# Editing a minibinder against a DUF433 protein

The target is a DUF433 domain-containing protein from the Bacteroidota/Chlorobiota group.

Target: MKTISYKNEIGFGIYTIPDISRLLKVDRRKVTRYISEYWDEKIGRKLFSDTYSWSVNQRNKAVNFYVLIELFTFFKLQEIGVRAKTILKARGSISKELGFDYPFASSQLLTDGKKIWYQFEDDIVNADGTSQTNFVQIIESFASKVDFLDNSLAQRLWPFGKDRNIVVDPHHQFGQPVIKGTNINAEVIFSMFKSGEPTSSLAILYDLTEAEINDAINFYRSAA

Starting binder and first reference: MKEELEEFKKIVGNVDEEIERDLEKFVEENEEKIKYLLKNPEKKEERQELVIKFVIEYKLKRSQ

The two are predicted to dock like this:
């Protein structure tokens, strides 16, 4: 019986449905449906006799960082007009060719994008976009927000882009958003702000700039 | 109880004050399971699953 790599390892993050919805700006019901129907049922149970998610009860699921990044990829492809069935078929092909449990979280997606692109081309043309422009947009979206190590899986996600102060790294705080270069939980900063703490006081308390404090507040305030 | 709490805190890692309250309640509610896992260090996967359960439950409480 083959197991899903990294699923039961703490250092690869824990993301609940609300976490994923906030990070990817996608409705909670859609996130739940896609995890349950695609990752857990059509891929996980069918290929591994297991699920990608942990279930606390029937409704409350969580996934590791790599599934989070695969969802990011999946939703980005949908935004440019690729149908879910086409994406799932391509994921299966790439997983088989590369031997990865998480093909849409792999740096190979950036290098083998032409193979992926050809599989999506008909859908993208029907969505009234040019295939070159949409391909470039996908590559730029990954490059602007996702870090990879060489020949490996995604390492970090930058919800506001790499030039801002919020980073998601599965090795920090179970993968909760933290202030860049620290272990300081951005949600805790937001919670204290909501309780009435001024940003200047929070900056002193955490030895951070007000820009760093404001990034944490804005991440949670603008939430889905 | 103190021993179980301290060992579980090491496994969970960096925690703030609010997480610590929830962690104490979780340890109390799962004391026998935690005692069992501490005595059976080869059960790494079960231990990791228990920590994952705590984190999921903690996060779900805060999202309400």
């Amino acid at each position: 019986m083959k197991t899903i790599s990294y699923k039961n390892e703490i250092g690869f993050g824990i993301y609940t449905i609300p976490d994923i919805s906030r990070l990817l700006k996608v409705d909670r019901r859609k996130v739940t449906r896609y995890i349950s129907e695609y990752w857990d049922e059509k891929i996980g149970r069918k290929l591994f006799s297991d699920t990608y998610s942990w279930s606390v009860n029937q409704r409350n699921k969580a996934v590791n960082f790599y599934v989070l990044i695969e969802l990011f990829t999946f939703f980005k492809l949908q935004e440019i007009g690729v149908r879910a069935k086409t994406i799932l078929k391509a994921r299966g092909s790439i997983s088989k060719e590369l031997g990865f449990d998480y093909p849409f979280a792999s740096s190979q997606l950036l290098t083998d994008g032409k193979k992926i692109w050809y599989q999506f081309e008909d859908d993208i043309v029907n969505a009234d976009g040019t295939s070159q422009t949409n391909f470039v947009q996908i590559i730029e979206s990954f490059a602007s927000k996702v870090d990879f190590l060489d020949n490996s899986l995604a390492q970090r996600l930058w919800p506001f882009g790499k030039d801002r102060n919020i980073v998601v790294d599965p090795h920090h705080q179970f993968g909760q958003p933290v202030i860049k270069g620290t272990n300081i939980n951005a949600e805790v900063i937001f919670s204290m702000f909501k309780s009435g703490e001024p940003t200047s006081s929070l900056a002193i308390l955490y030895d951070l700039t007000e820009a760093e404090i404001n990034d944490a507040i804005n991440f949670y305030r603008s939430a889905a | 109880m103190k021993e179980e709490l301290e060992e579980f805190k090491k496994i969970v890692g960096n925690v703030d004050e609010e997480i610590e309250r929830d962690l104490e309640k979780f340890v109390e509610e799962n004391e026998e399971k935690i005692k069992y896992l501490l005595k059976n260090p080869e059960k790494k996967e079960e231990r990791q699953e228990l920590v994952i359960k705590f984190v999921i439950e903690y996060k779900l409480k805060r999202s309400q």

All structures and binding outcomes here are computed predictions, not laboratory measurements.

## Variant 1: E45N, V55F

Q: In the binder's third helix, E45 hydrogen-bonds to target N8, and V55 rests against target I14 and F174. Evaluate E45N with V55F: is the predicted binder better, worse or equivalent?

A: Worse, so the reference stays. N45 only grazes target N8, while F55 additionally reaches target Q176. The binder shifts, and its L60 leaves target T16. The ring may be too bulky, or the lost hydrogen bond may matter.

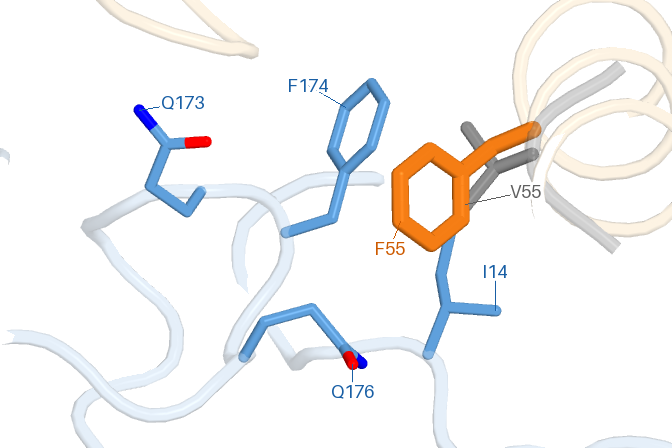
V55F, with the old side chain gray, the new one orange, and target I14, Q173, F174 and Q176 blue. These views use one predicted model apiece and draw its polar contacts as dashes; the text goes by what most predictions agree on, which may be fewer bonds.

## Variant 2: E45R, V55M, R62K

Q: E45 and V55 have those same contacts, and binder R62 grazes target E187. Is E45R with V55M and R62K a predicted downgrade?

A: Yes, a downgrade. R45 trades target N8 for new partners, including a salt bridge to target D50. M55 keeps valine's partners, and K62 stays peripheral. The binder shifts away from target T16 and P18 at positions 60 and 63, perhaps outweighing the gains.

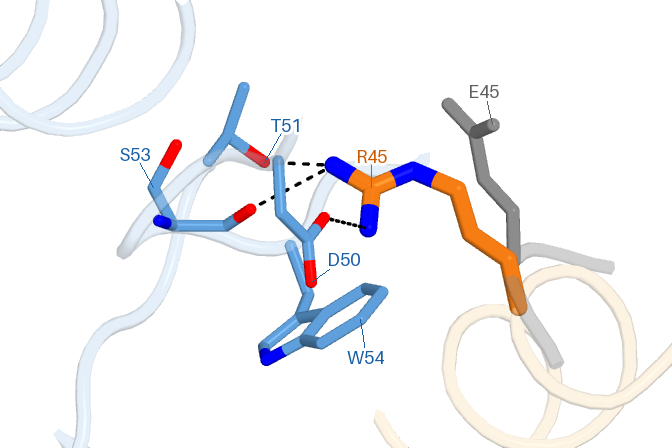
E45R near target D50, T51, S53 and W54, with the old binder laid onto the new pose.

## Variant 3: E45D, K59I

Q: Binder E45 hydrogen-bonds to target N8, while K59 touches target T16, pairs with target D19 and bonds to target I14's backbone. Is E45D with K59I bad news for predicted binding?

A: No, it's good news, and this becomes the reference. D45 still touches target N8, I59 sits against target I14, T16 and Q176, and binder S63 gains a hydrogen bond to target E187. Nonpolar packing may suit position 59 better than a charge, which is costly to remove from water.

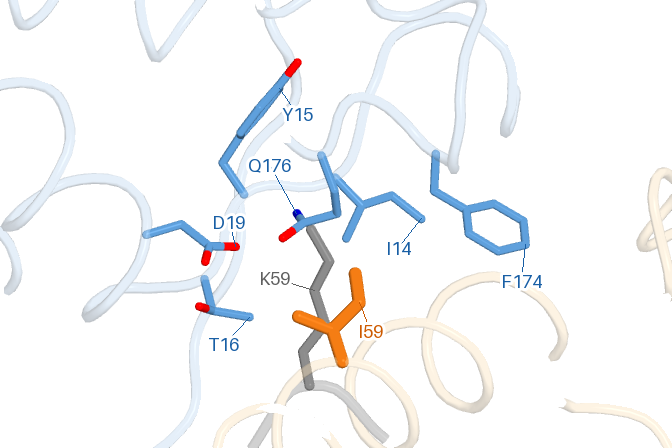
K59I among target I14, T16, D19 and Q176.

## Variant 4: E18Y, I52S

Q: Binder E18, in the second helix, grazes target V188, and I52, in the third, nestles against target N8, I14 and W54. Weaker or stronger in prediction: the binder with E18Y and I52S?

A: Far weaker. Y18 meets target Y206 and S52 hydrogen-bonds to target W54, but the binder moves, and its I56 loses target I14, W54 and A62. Small, polar serine probably cannot anchor this hydrophobic patch.

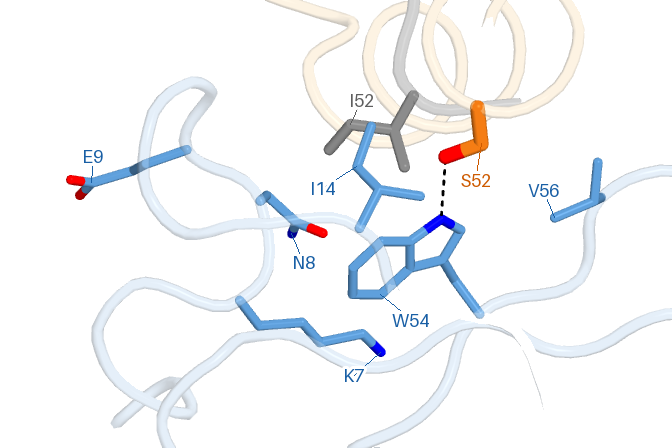
I52S beside target N8, I14, W54 and V56.

## Variant 5: V55W, I56A

Q: Binder V55 touches target I14 and F174, and I56 covers target I14, W54, V56 and A62. Would modelled binding be better or worse after V55W and I56A?

A: Far worse, and the binder cannot be placed reliably, so its new contacts are unknown. Tryptophan may crowd the interface while alanine leaves a hollow.

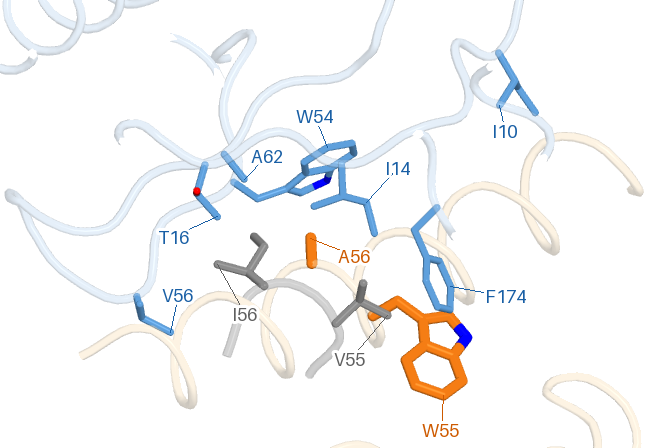
I56A and V55W with target I14, W54, V56, A62 and F174.

## Variant 6: N14Y, D22E, V55I

Q: Binder N14, in a loop, and D22, in the second helix, lack lasting target contacts, while V55 meets target I14 and F174. Evaluate N14Y with D22E and V55I: is the predicted binder better, worse or equivalent?

A: Better, and it becomes the reference. Y14 lies against target Q173 and F174 and hydrogen-bonds to the former. I55 keeps valine's partners, and E22 remains unengaged. The new loop contact and a slightly fuller branched side chain at 55 may both help.

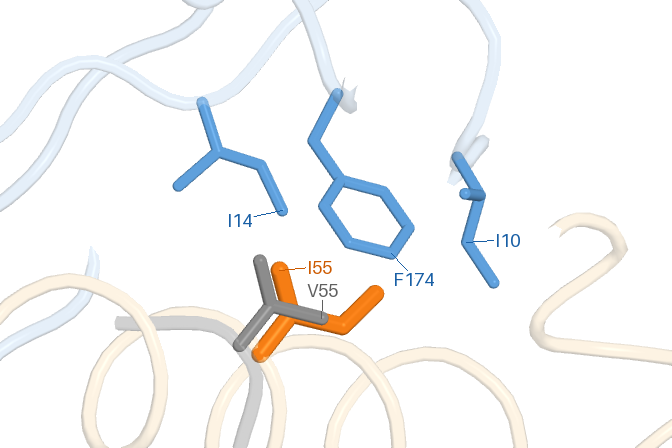
V55I beside target I10, I14 and F174.

## Variant 7: I11A, I19V

Q: Binder I11, in the first helix, brushes target I10, and I19, in the second, leans on target F174. Should I11A with I19V be considered a predicted downgrade?

A: Yes, a downgrade. A11 still brushes target I10, but V19 has no stable contact. Valine seems too short to reach target F174.

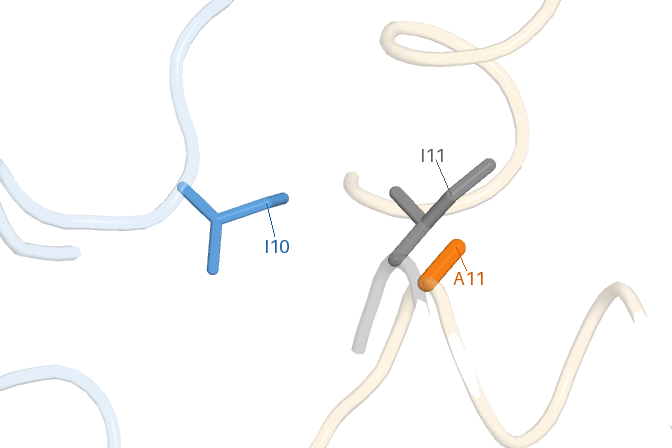
I11A near target I10.

## Variant 8: V51F, R62Y

Q: In the third helix, V51 contacts target I10, and R62 skims target Q173, Q176, N185 and E187. Is V51F with R62Y bad news for predicted binding?

A: Yes, it's bad news. F51 hardly meets target I10, and Y62 skims only target E187. Neither ring appears to find a snug fit.

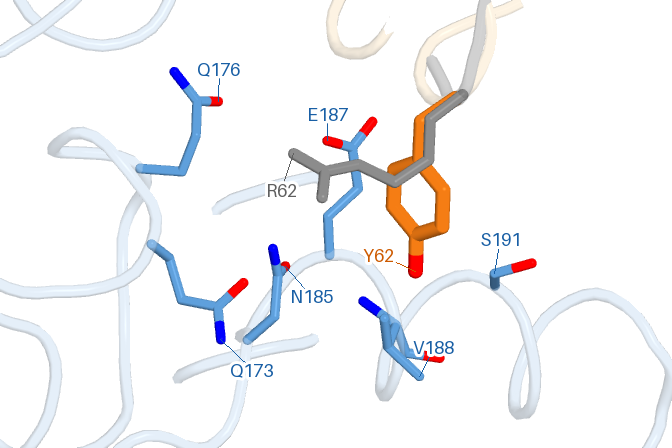
R62Y near target Q173, Q176, N185 and E187.

## Variant 9: Y14D, V51A, I59K

Q: Binder Y14 engages target Q173 and F174, V51 meets target I10, and I59 meets target I14 and Q176. Weaker or stronger in prediction: the binder with Y14D, V51A and I59K?

A: Weaker. D14 disengages, A51 scarcely reaches target I10, and binder S63 loses its bond to target E187. K59 restores the salt bridge to target D19, which apparently cannot repay the lost packing.

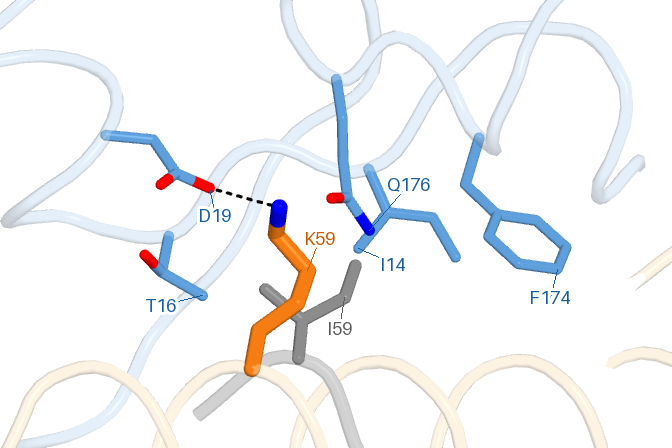
I59K among target I14, T16, D19 and Q176.

## Variant 10: I19L, I55M, S63Y

Q: Binder I19 and I55 share target F174, I55 also touches target I14, and S63 bonds to target E187. Would modelled binding be better or worse after I19L, I55M and S63Y?

A: Far worse. L19 disengages, M55 loses target I14, and Y63 turns to target T16 and D19. The binder repositions, and its Y14 leaves target Q173, suggesting that the new shapes disturb the wider fit.

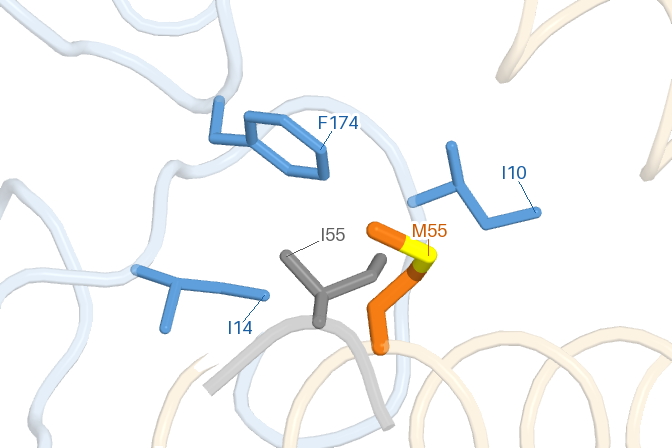
I55M beside target I10, I14 and F174.

## Variant 11: V27L, Q48I, L60K

Q: Binder V27, in the second helix, has no regular target partner. In the third, Q48 touches target N8, and L60 touches target T16 and N60. Evaluate V27L with Q48I and L60K: is the predicted binder better, worse or equivalent?

A: Worse. L27 stays unengaged and I48 keeps target N8, but K60 loses its contacts and binder Y14 leaves target Q173. Lysine may prefer water to the surface that leucine covers.

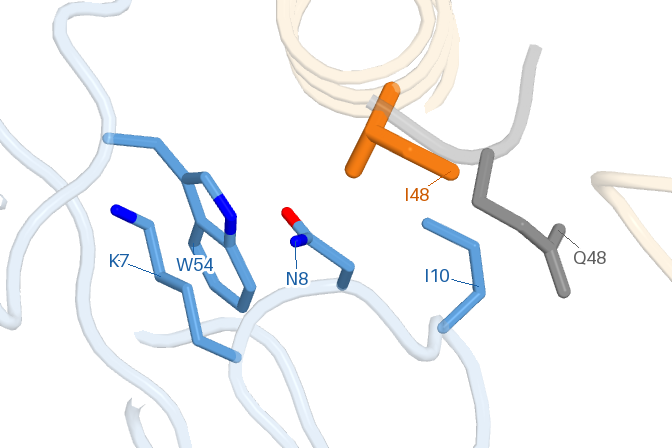
Q48I near target K7, N8, I10 and W54.

## Variant 12: V51M, I52L, L60Y

Q: Binder V51 meets target I10; I52 meets target N8, I10, I14 and W54; and L60 meets target T16 and N60. Is V51M with I52L and L60Y a predicted downgrade?

A: Yes, a downgrade. Those partners all remain, and Y60 adds contacts, including backbone hydrogen bonds to target I17 and K61. Binder I56 loses target I14, but the contacts offer no clear explanation.

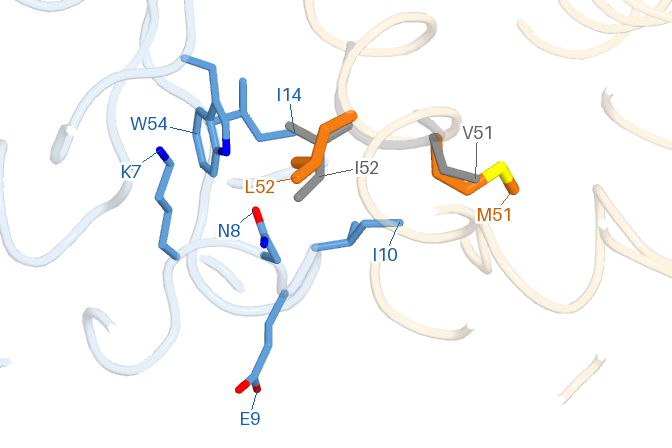
I52L and V51M beside target N8, I10, I14 and W54.

## Variant 13: Y58L, I59R

Q: Binder Y58 has no lasting target contact, while neighboring I59 rests on target I14 and Q176. Is Y58L with I59R bad news for predicted binding?

A: Yes, very bad news. L58 stays unengaged. R59 forms salt bridges with target D19 and E187 but leaves target I14, and binder Y14 and S63 lose their hydrogen bonds. The long, charged side chain may disrupt more than it adds.

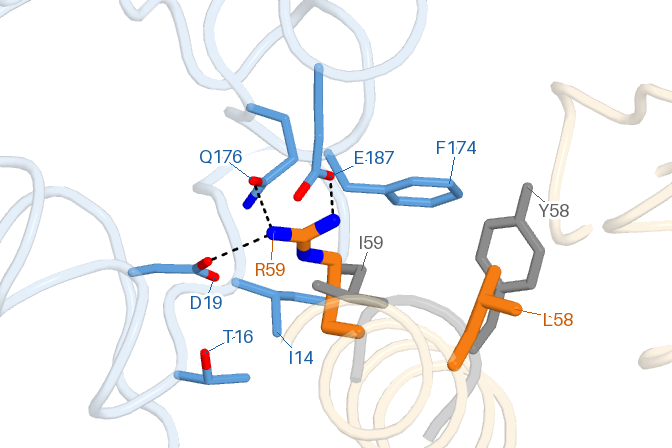
I59R and Y58L with target I14, D19, Q176 and E187.

## Variant 14: I11V, V12L, L60F

Q: Binder I11 brushes target I10, V12 touches target F174, and L60 covers target T16 and N60. Weaker or stronger in prediction: the binder with I11V, V12L and L60F?

A: Far weaker. V11 and L12 keep the same partners, F60 loses target T16, and binder Y14 loses its bond to target Q173. Added bulk may spoil the fit, though these modest changes do not fully explain so large a drop.

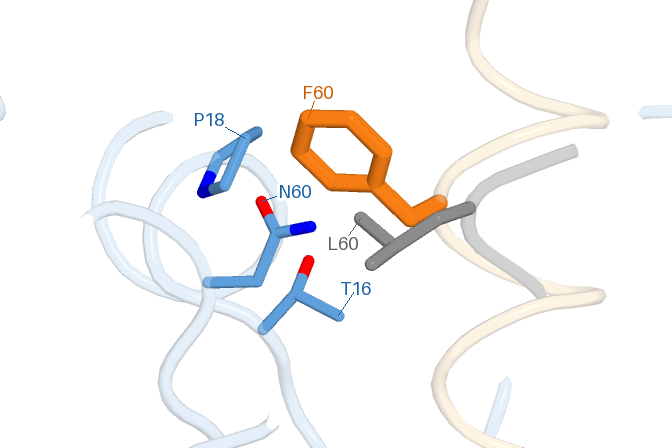
L60F near target T16, P18 and N60.

## Variant 15: I52V, E57L, I59K

Q: Binder I52 contacts target N8, I10, I14 and W54; E57 contacts target V56; and I59 contacts target I14 and Q176. Would modelled binding be better or worse after I52V, E57L and I59K?

A: Far worse. V52 retains only target I14 and W54, L57 hardly reaches target V56, and the binder shifts. K59 pairs with target D19 but leaves target I14. Thinner hydrophobic packing is a likely cause.

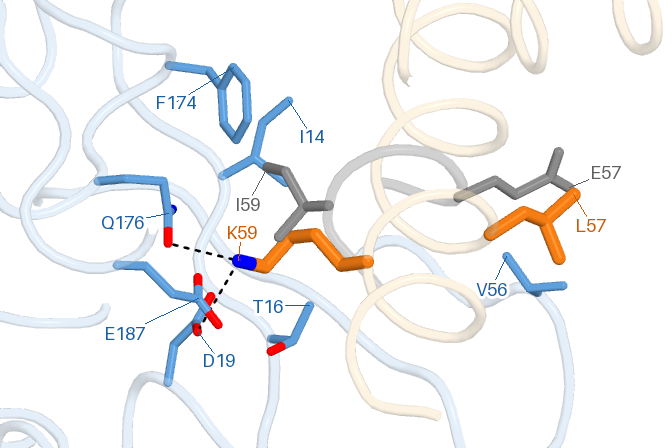
I59K and E57L with target I14, D19, V56 and Q176.

## Variant 16: I55L, I59R

Q: Binder I55 lies against target I14 and F174, and I59 against target I14 and Q176. Evaluate I55L with I59R: is the predicted binder better, worse or equivalent?

A: Worse. L55 keeps the same partners, and R59 pairs with target D19 and E187. However, binder positions 52 and 59 both lose target I14, and Y14 loses its hydrogen bond. Salt bridges again seem a poor trade for that fit.

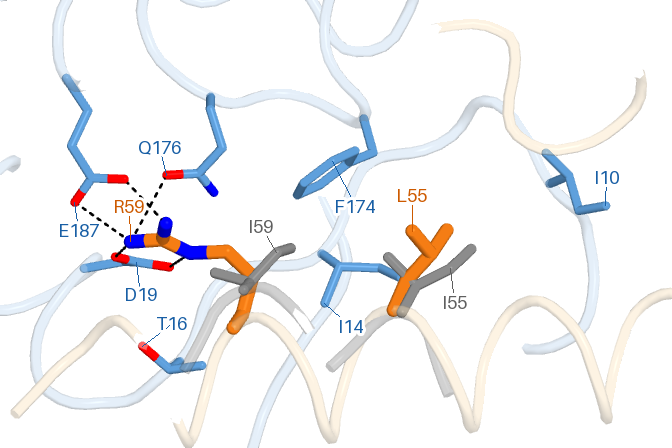
I59R and I55L among target I14, D19, F174 and E187.

## Variant 17: F8M, Q48N, Y58F

Q: Binder F8, in the first helix, and Y58 lack stable target contacts, while Q48 touches target N8. Should F8M with Q48N and Y58F be considered a predicted downgrade?

A: No, an upgrade, and it becomes the reference. N48 hydrogen-bonds to target N8's backbone and also meets target I10. M8 stays unengaged, and F58 grazes target F174. The shorter amide at 48 plausibly fits better, although the other edits may contribute.

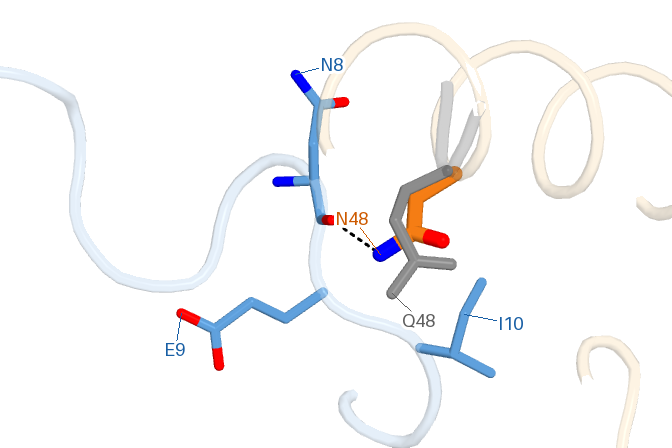
Q48N beside target N8, E9 and I10.

## What this target wants

The best design carries F8M, N14Y, D22E, E45D, Q48N, V55I, Y58F and K59I. It is predicted to bind far better than the start, with a confidently modelled interface.

Final binder: MKEELEEMKKIVGYVDEEIERELEKFVEENEEKIKYLLKNPEKKDERNELVIKFIIEFILKRSQ

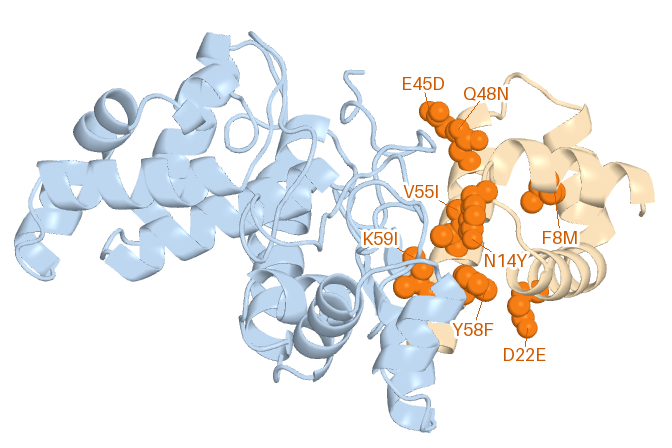
The final complex, with the target pale blue, the binder pale orange, and side chains that differ from the start as orange spheres.

Every variant combines edits, so preferences at single positions are inferences. The predictions favor a third helix with branched, nonpolar side chains: V51 on target I10, I52 and I56 around target I14 and W54, I55 on target I14 and F174, I59 on target I14 and Q176, and L60 on target T16 and N60.

Around that core, they favor binder V12, Y14 and I19 gathered at target F174, along with neutral hydrogen-bonding side chains: Y14 for target Q173, N48 for target N8's backbone, and S63 for target E187.

They disfavor shrinking binder positions 19, 51, 52 or 56, placing aromatic rings at 51, 55 or 60, and using methionine or leucine at 55. They also disfavor positive charge at 59 or 60, even when position 59 gains salt bridges from it.